Target protein, a DUF2203 family member from Gemmatimonadota: MTATRTDRLFGQEEASATLPLVRQVVADIQRDNQALEIVLPRLKEARIRSREPGAGVPELEQLRHEVAEITTRFEAYLDELARVGCVYRGTTGNVDFRSEEGGRPVFLCWSPDEPTVTWSHPIGLACRFRSPIETHVVLPVGGL

Starting minibinder, 82 residues: MSAYEAVLAAVEAGDPALREAAERVEADPSDPDRARLYLRAGYVGANGRPLEEPLVIDVDYRKQPNMELLTYSLEEAADRAQ

A model of the two together, with the target as the first chain:
Amino acid sequence: MTATRTDRLFGQEEASATLPLVRQVVADIQRDNQALEIVLPRLKEARIRSREPGAGVPELEQLRHEVAEITTRFEAYLDELARVGCVYRGTTGNVDFRSEEGGRPVFLCWSPDEPTVTWSHPIGLACRFRSPIETHVVLPVGGL
Amino acid sequence: MSAYEAVLAAVEAGDPALREAAERVEADPSDPDRARLYLRAGYVGANGRPLEEPLVIDVDYRKQPNMELLTYSLEEAADRAQ
Repeated sequence: MTATRTDRLFGQEEASATLPLVRQVVADIQRDNQALEIVLPRLKEARIRSREPGAGVPELEQLRHEVAEITTRFEAYLDELARVGCVYRGTTGNVDFRSEEGGRPVFLCWSPDEPTVTWSHPIGLACRFRSPIETHVVLPVGGL
Repeated sequence: MSAYEAVLAAVEAGDPALREAAERVEADPSDPDRARLYLRAGYVGANGRPLEEPLVIDVDYRKQPNMELLTYSLEEAADRAQ
């Protein structure tokens, strides 16, 4: 049996309850993304220069080490989010939680500038196609 | 964004050699977070050696925290295959 918390379906309140932890992890990811914006261009340039015969590129190993350290931290951050049961979307900075609405699979979607989880979108679509989470109440037989 | 769309964007943002060598990107019909990049033989990256055989790179977009790292990783995987 290899089931994990990544198989979990979230209600709106359950997803919002994870945000004290999830927000911290996302902030760490975004901080390291800013560091990569500085380091990666330098590393790519150093690698290109290293193709020249006899060229010494003394900073190459240090730059490779810096990227490797960041990559190791990303693995840890992404693993922590997976243990919660959510996914970080690097292109938009949003977090998706697996859920369902009316029996249909959806993602609940959260952005770091939002205080709680209030949006959903279909599994096959990006967060930009999101709409407010629907609350379904089944009326009892014979009354309200 | 799907993995398919992310890989297309990463190839477009990459070096001209990567864009020229990219034959196609294939979506995984069972997993929107997975895609494959197919590279022709002859790609020359930072390593300077041409890729001797076609290469397929499998991408798990859940493990890609930003687009610049994705582009770098595609290029490095091609370099390592040499």

The target site has a helical face with nonpolar L36, L40 and F74, polar N33 and basic K44, R47, R51 and R64, plus a strand and loop carrying R89 and T91. All structures here are predicted, and every effect on binding is a computed judgment of the modelled interface, not a measurement. Substitutions are in the binder, and the residues they touch are the target's. Each design is compared with the incumbent, the best so far.

What does D33H do to a binder loop residue that forms a salt bridge with target R89? The calculation disfavors it. No reliable pose emerges, and histidine, mostly neutral, may be a poor partner for the arginine.

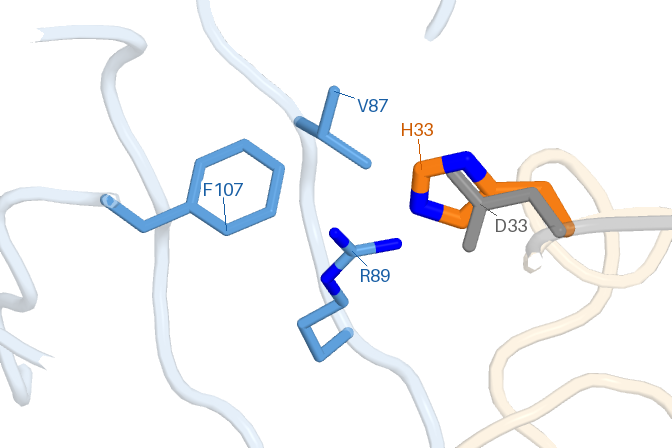
D33H overlaid on the earlier pose near V87, R89 and F107, with the old side chain gray, the new one orange and target residues blue. Here and below, any dashes link polar atoms that lie close in one sampled model; the text goes by what most predictions agree on, which may be fewer bonds.

How does E75L fare in the binder's third helix, where the glutamate only grazes K44? It scores level with the incumbent. Leucine rests against R47, and binder D15 gains a salt bridge to R51 while a few other contacts lapse, so the changes may cancel.

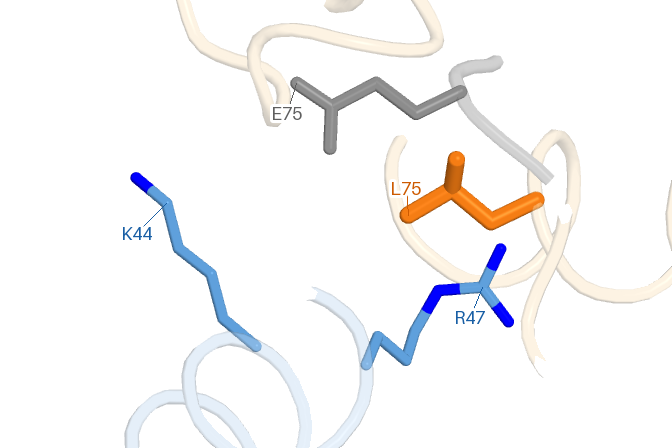
E75L with target K44 and R47.

What about E68F, in the same helix, where the glutamate brushes L40? This design scores below the incumbent. A ring beside a leucine sounds reasonable, but the model finds no dependable pose, perhaps because the ring is too bulky.

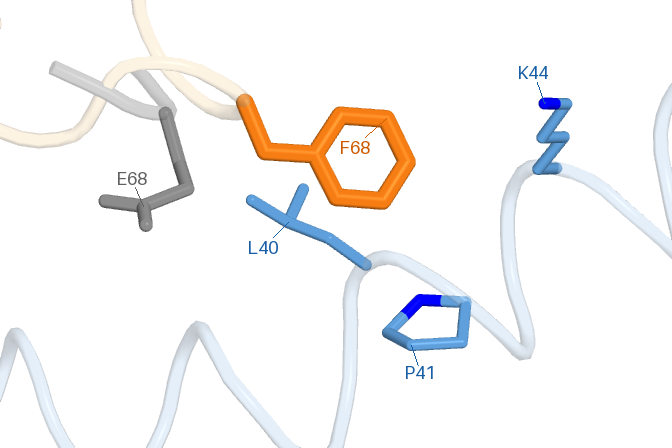
E68F with target L40, P41 and K44.

What happens when D33R reverses the charge that pairs with R89? The computed outcome is about unchanged. The arginine finds no lasting partner, while binder Y72 gains contact with V67. Losing the salt bridge therefore cannot by itself explain the histidine result.

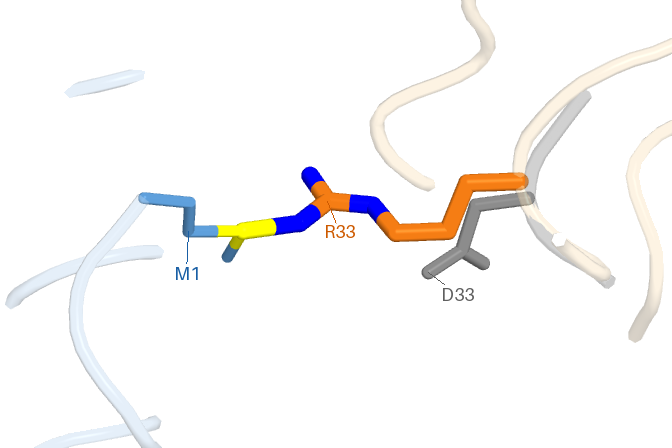
D33R, with the old binder overlaid on the new pose, near the target's M1.

Does E76D matter, shortening a third-helix acid that lightly touches R47 and R64? The calculation is indifferent. Aspartate forms a salt bridge with R64, but hydrogen bonds to R51 and T91 disappear elsewhere, possibly offsetting it.

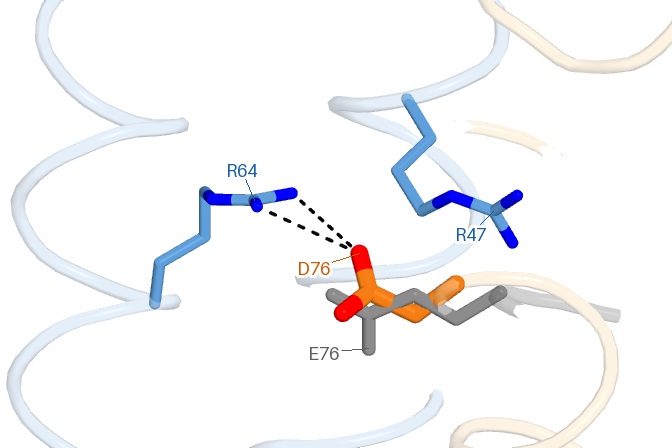
E76D with target R47 and R64.

And E76P, at that same light contact with the two arginines? It is computed to be unfavorable. No convincing pose remains; unlike aspartate, proline removes the charge and a backbone hydrogen-bond donor, and may distort the helix.

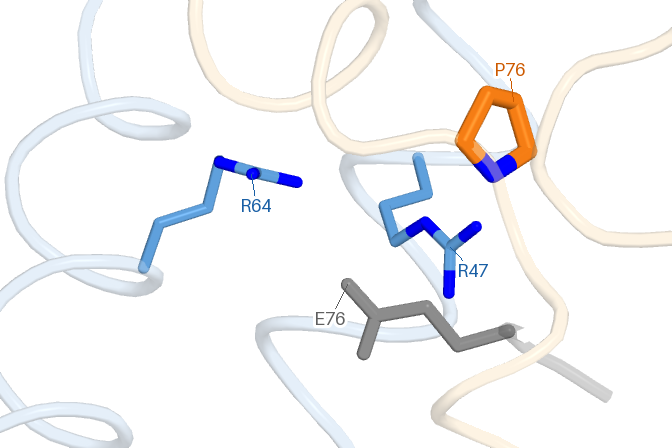
E76P overlaid on the earlier pose, with target R47 and R64.

How does D33N compare, turning R89's acidic partner into an amide of similar shape? It scores below the incumbent. The pose becomes uncertain, and the contacts do not explain why arginine is tolerated here when asparagine and histidine are not.

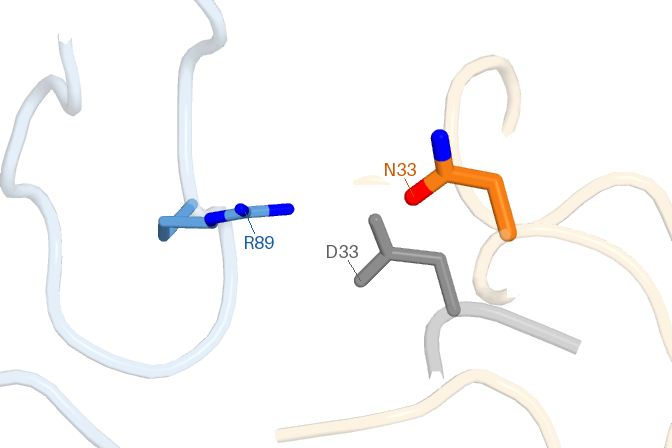
D33N with target R89.

What follows from N66T, in a loop where the asparagine hydrogen-bonds to target N33 and lies against it and L36? The design ties with the incumbent. Threonine only skims target N33 and L40, but new contacts, including binder K63 with L78 and binder L69 with T71, may compensate.

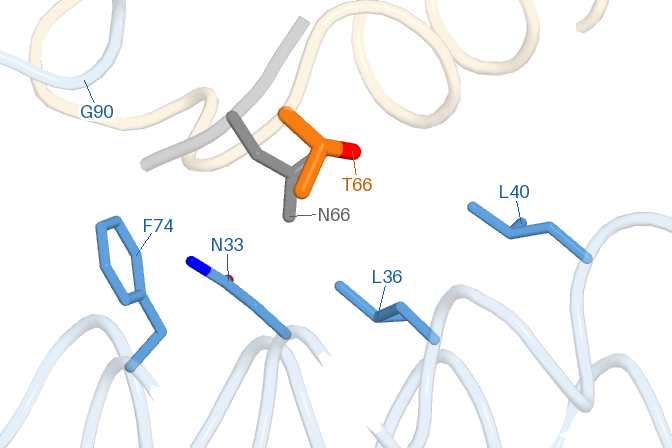
N66T with target N33, L36, L40, F74 and G90.

What does P65G do to a loop proline that sits against F74 and L78 and makes a backbone hydrogen bond to target N33? It is neither favored nor disfavored. The pose shifts, leaving glycine faintly touching G90 and T91, and a new salt bridge from binder K63 to target E75 may help cover the loss.

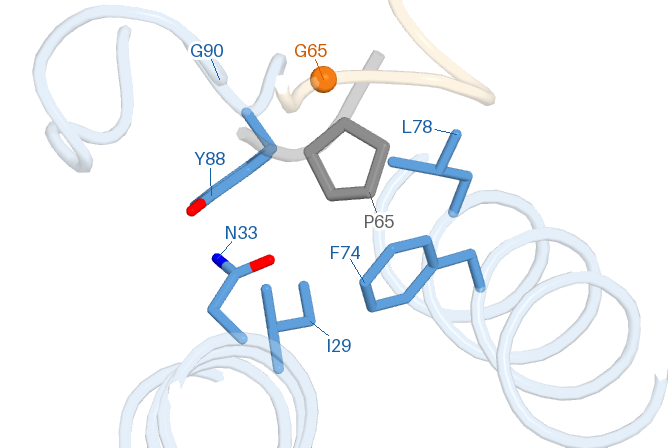
P65G with target I29, N33, F74, L78, Y88 and G90.

How is G45S received, in a loop where the glycine's backbone hydrogen-bonds to R51? The calculation sees little difference. Serine holds no steady contact and binder A46 also loses its bond to R51, suggesting that these bonds contribute little.

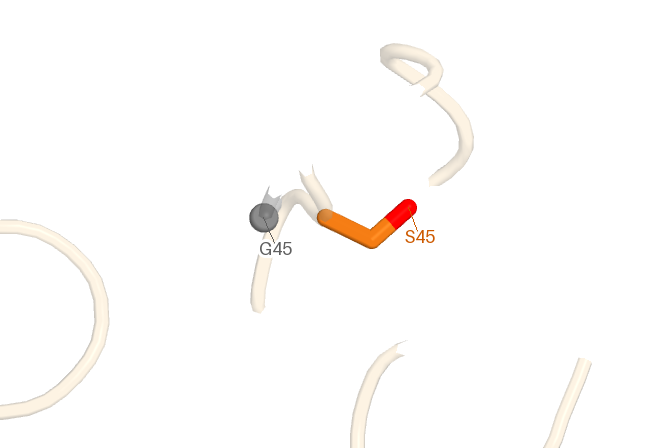
G45S, with the old binder overlaid on the new pose and no target residue close enough to draw.

What comes of D33L/A46P/Y72I/D79R? Binder D33 pairs with R89, A46 in a loop touches R47 and R51, and in the third helix Y72 covers L40, L43 and R47 while D79 pairs with R47. The combination is disfavored by the calculation. It has no reliable pose; placing arginine opposite R47 is a plausible cause, but no single substitution can be blamed.

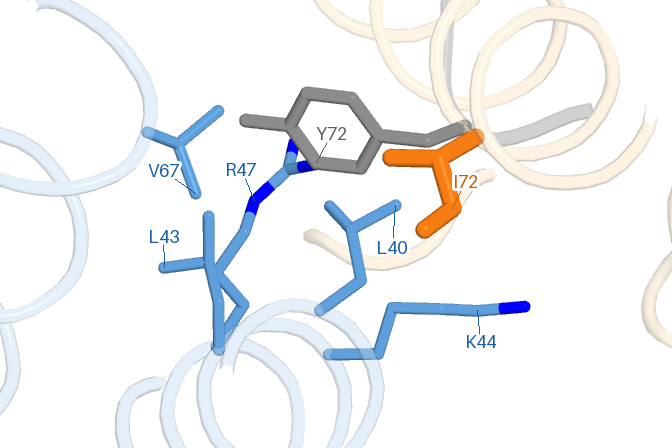
Y72I overlaid on the earlier pose, with target L40, L43, K44, R47 and V67.

Where does E75K land, replacing the glutamate that grazes K44? It scores below the incumbent. The model cannot settle on a pose, and since neutral leucine is tolerated, the likely problem is added positive charge near K44 and R47.

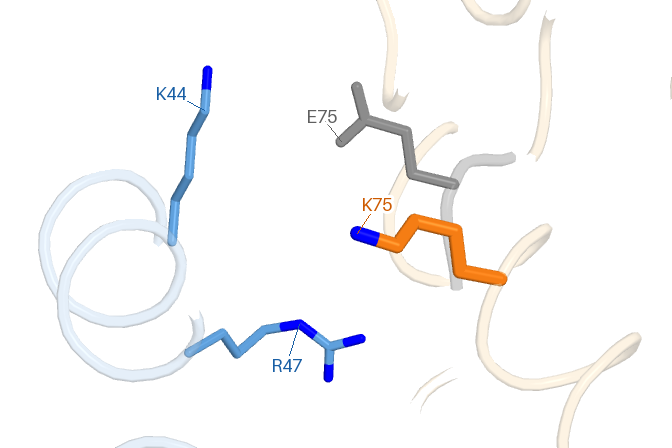
E75K with target K44 and R47.

What if N66G removes the side chain that meets target N33 and L36? The computed result holds roughly steady. Glycine keeps no stable contact, so, as threonine also suggests, the asparagine's hydrogen bond seems dispensable.

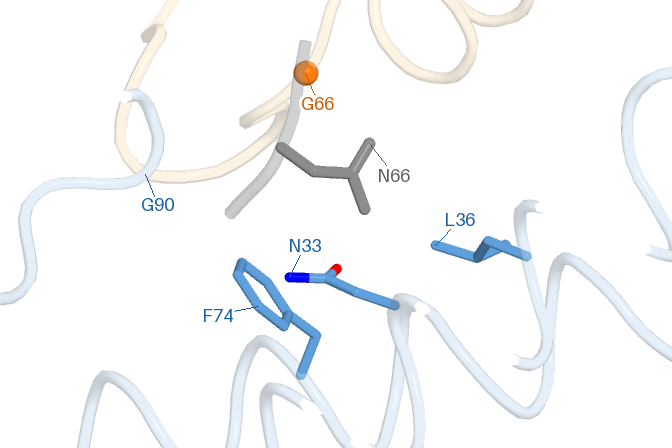
N66G with target N33, L36, F74 and G90.

How does M67Y do in the third helix, where methionine leans on T91? It scores about even with the incumbent. Tyrosine makes no lasting contact, which implies that this packing is minor or is offset by a new bridge from binder D15 to R51.

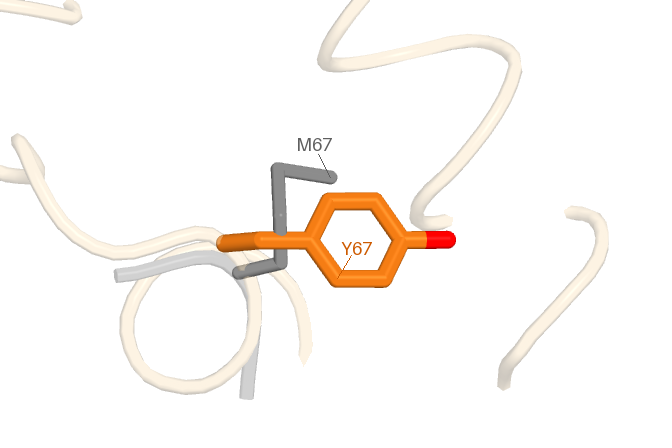
M67Y, with the old binder overlaid on the new pose and no target residue within drawing range.

What is the effect of Q64F, at a loop glutamine that just reaches G90? The calculation favors it, and it becomes the incumbent. Phenylalanine only grazes F74, binder D79 gains a salt bridge to R51, and binder A46 and Y61 lose their hydrogen bonds. The ring may suit the nonpolar surroundings, though so light a contact does not fully explain the gain.

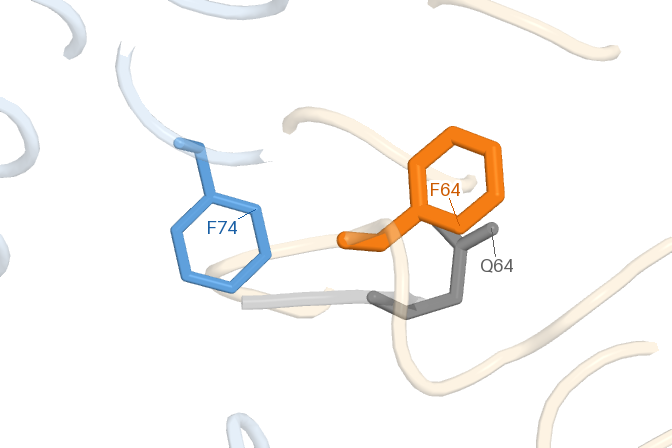
Q64F with target F74.

With Q64F carried forward, what does D79S do to the aspartate now bridging R47 and R51? It is computed to be unfavorable. Serine has no steady contact, probably because a short, neutral side chain cannot replace an acid between two arginines.

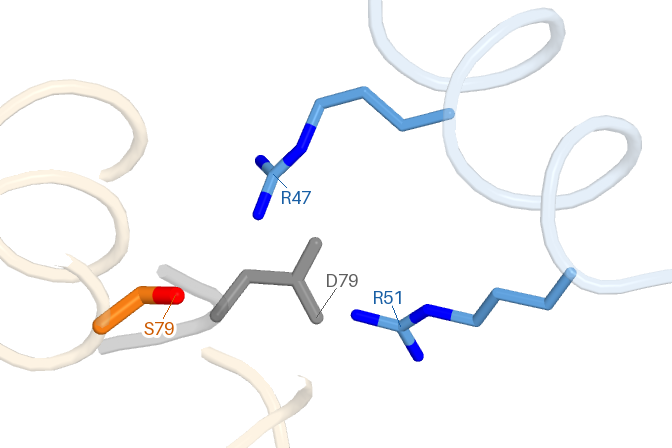
D79S with target R47 and R51.

How does Y43F/E68Q/Y72D/A78V turn out? Binder Y43, in a loop, and A78, in the third helix, have no steady contacts, while E68 brushes L40 and Y72 rests on L40 and L43. The design scores above the incumbent, and all four substitutions are kept. Binder D72 still touches L40 and adds a salt bridge to R47, Q68 skims E37 and L40, and F43 and V78 remain out of steady contact. Binder D79 also gains a bridge to R64. Better charge matching is a plausible reason, but no substitution is tested alone.

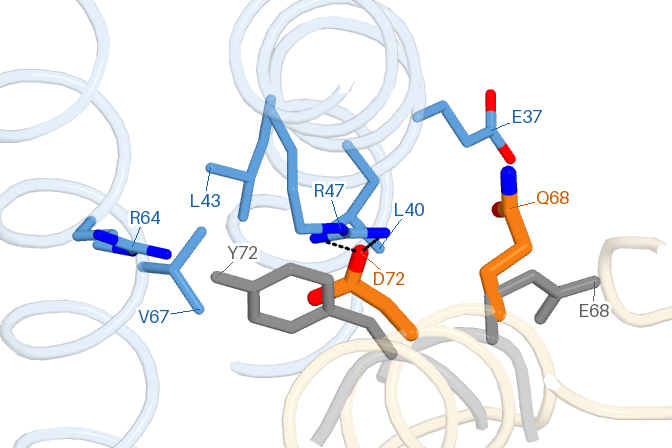
Y72D and E68Q with target E37, L40, L43, R47, R64 and V67.

What about Y61L, at a loop tyrosine that now simply lies against T91? It is favored by the calculation and becomes the incumbent. Leucine keeps the same contact. With the tyrosine's hydrogen bonds already gone, a smaller nonpolar side chain may fit better, though the contacts show no difference.

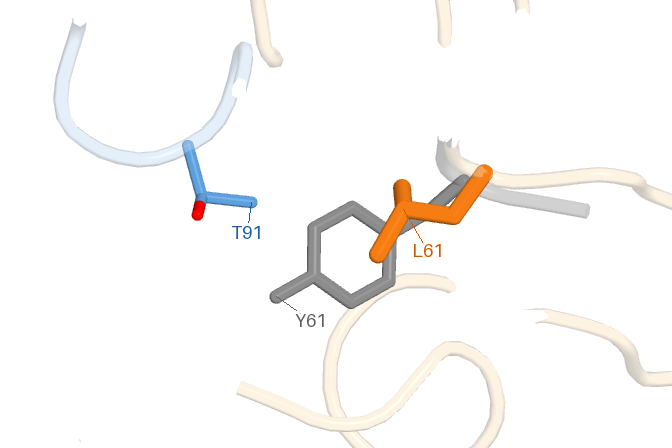
Y61L with target T91.

What results from D33N/L61P/R62M/E75K? Binder D33 pairs with R89, L61 rests on T91, neighboring R62 grazes F74, L78 and V87, and E75 now bridges K44 and R47. This design scores far below the incumbent. Positions 33, 61 and 75 lose steady contact, methionine touches the target only lightly, and binder D72 lets go of L40 and R47. D33N and E75K are each disfavored alone in the starting design, so both probably contribute, but the shares cannot be separated.

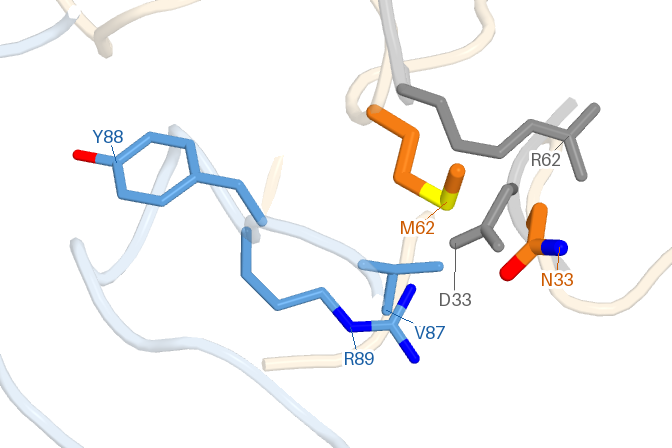
R62M and D33N with target V87, Y88 and R89.

The best design overall carries Y43F/Y61L/Q64F/E68Q/Y72D/A78V and scores far above the start, with a confidently predicted interface: MSAYEAVLAAVEAGDPALREAAERVEADPSDPDRARLYLRAGFVGANGRPLEEPLVIDVDLRKFPNMQLLTDSLEEAVDRAQ

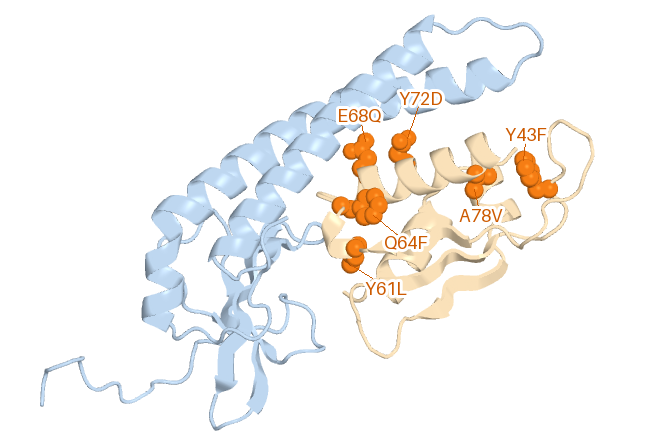
The whole final complex, with the target pale blue, the binder pale orange and side chains that differ from the start as orange spheres.

The predictions favor a binder whose third helix presents acids to the target's basic patch. Binder D72, E75, E76 and D79 together meet K44, R47, R51 and R64, joined by D15 from a loop. The clearest case for an acid is position 79, while D72 is supported only as part of a group. Binder D33 is best left paired with R89, although arginine there scores about the same.

On the less charged side, binder Q68 and L69 cover L40, with L69 also on L36, and P65 rests on F74. The calculation prefers phenylalanine to glutamine at 64, near F74, and leucine to tyrosine at 61, against T91. Positions 45, 65, 66 and 67 tolerate the replacements tried in the starting design, despite their contacts. The predictions argue against lysine at 75, proline at 76, serine at 79, phenylalanine at 68, and histidine or asparagine at 33.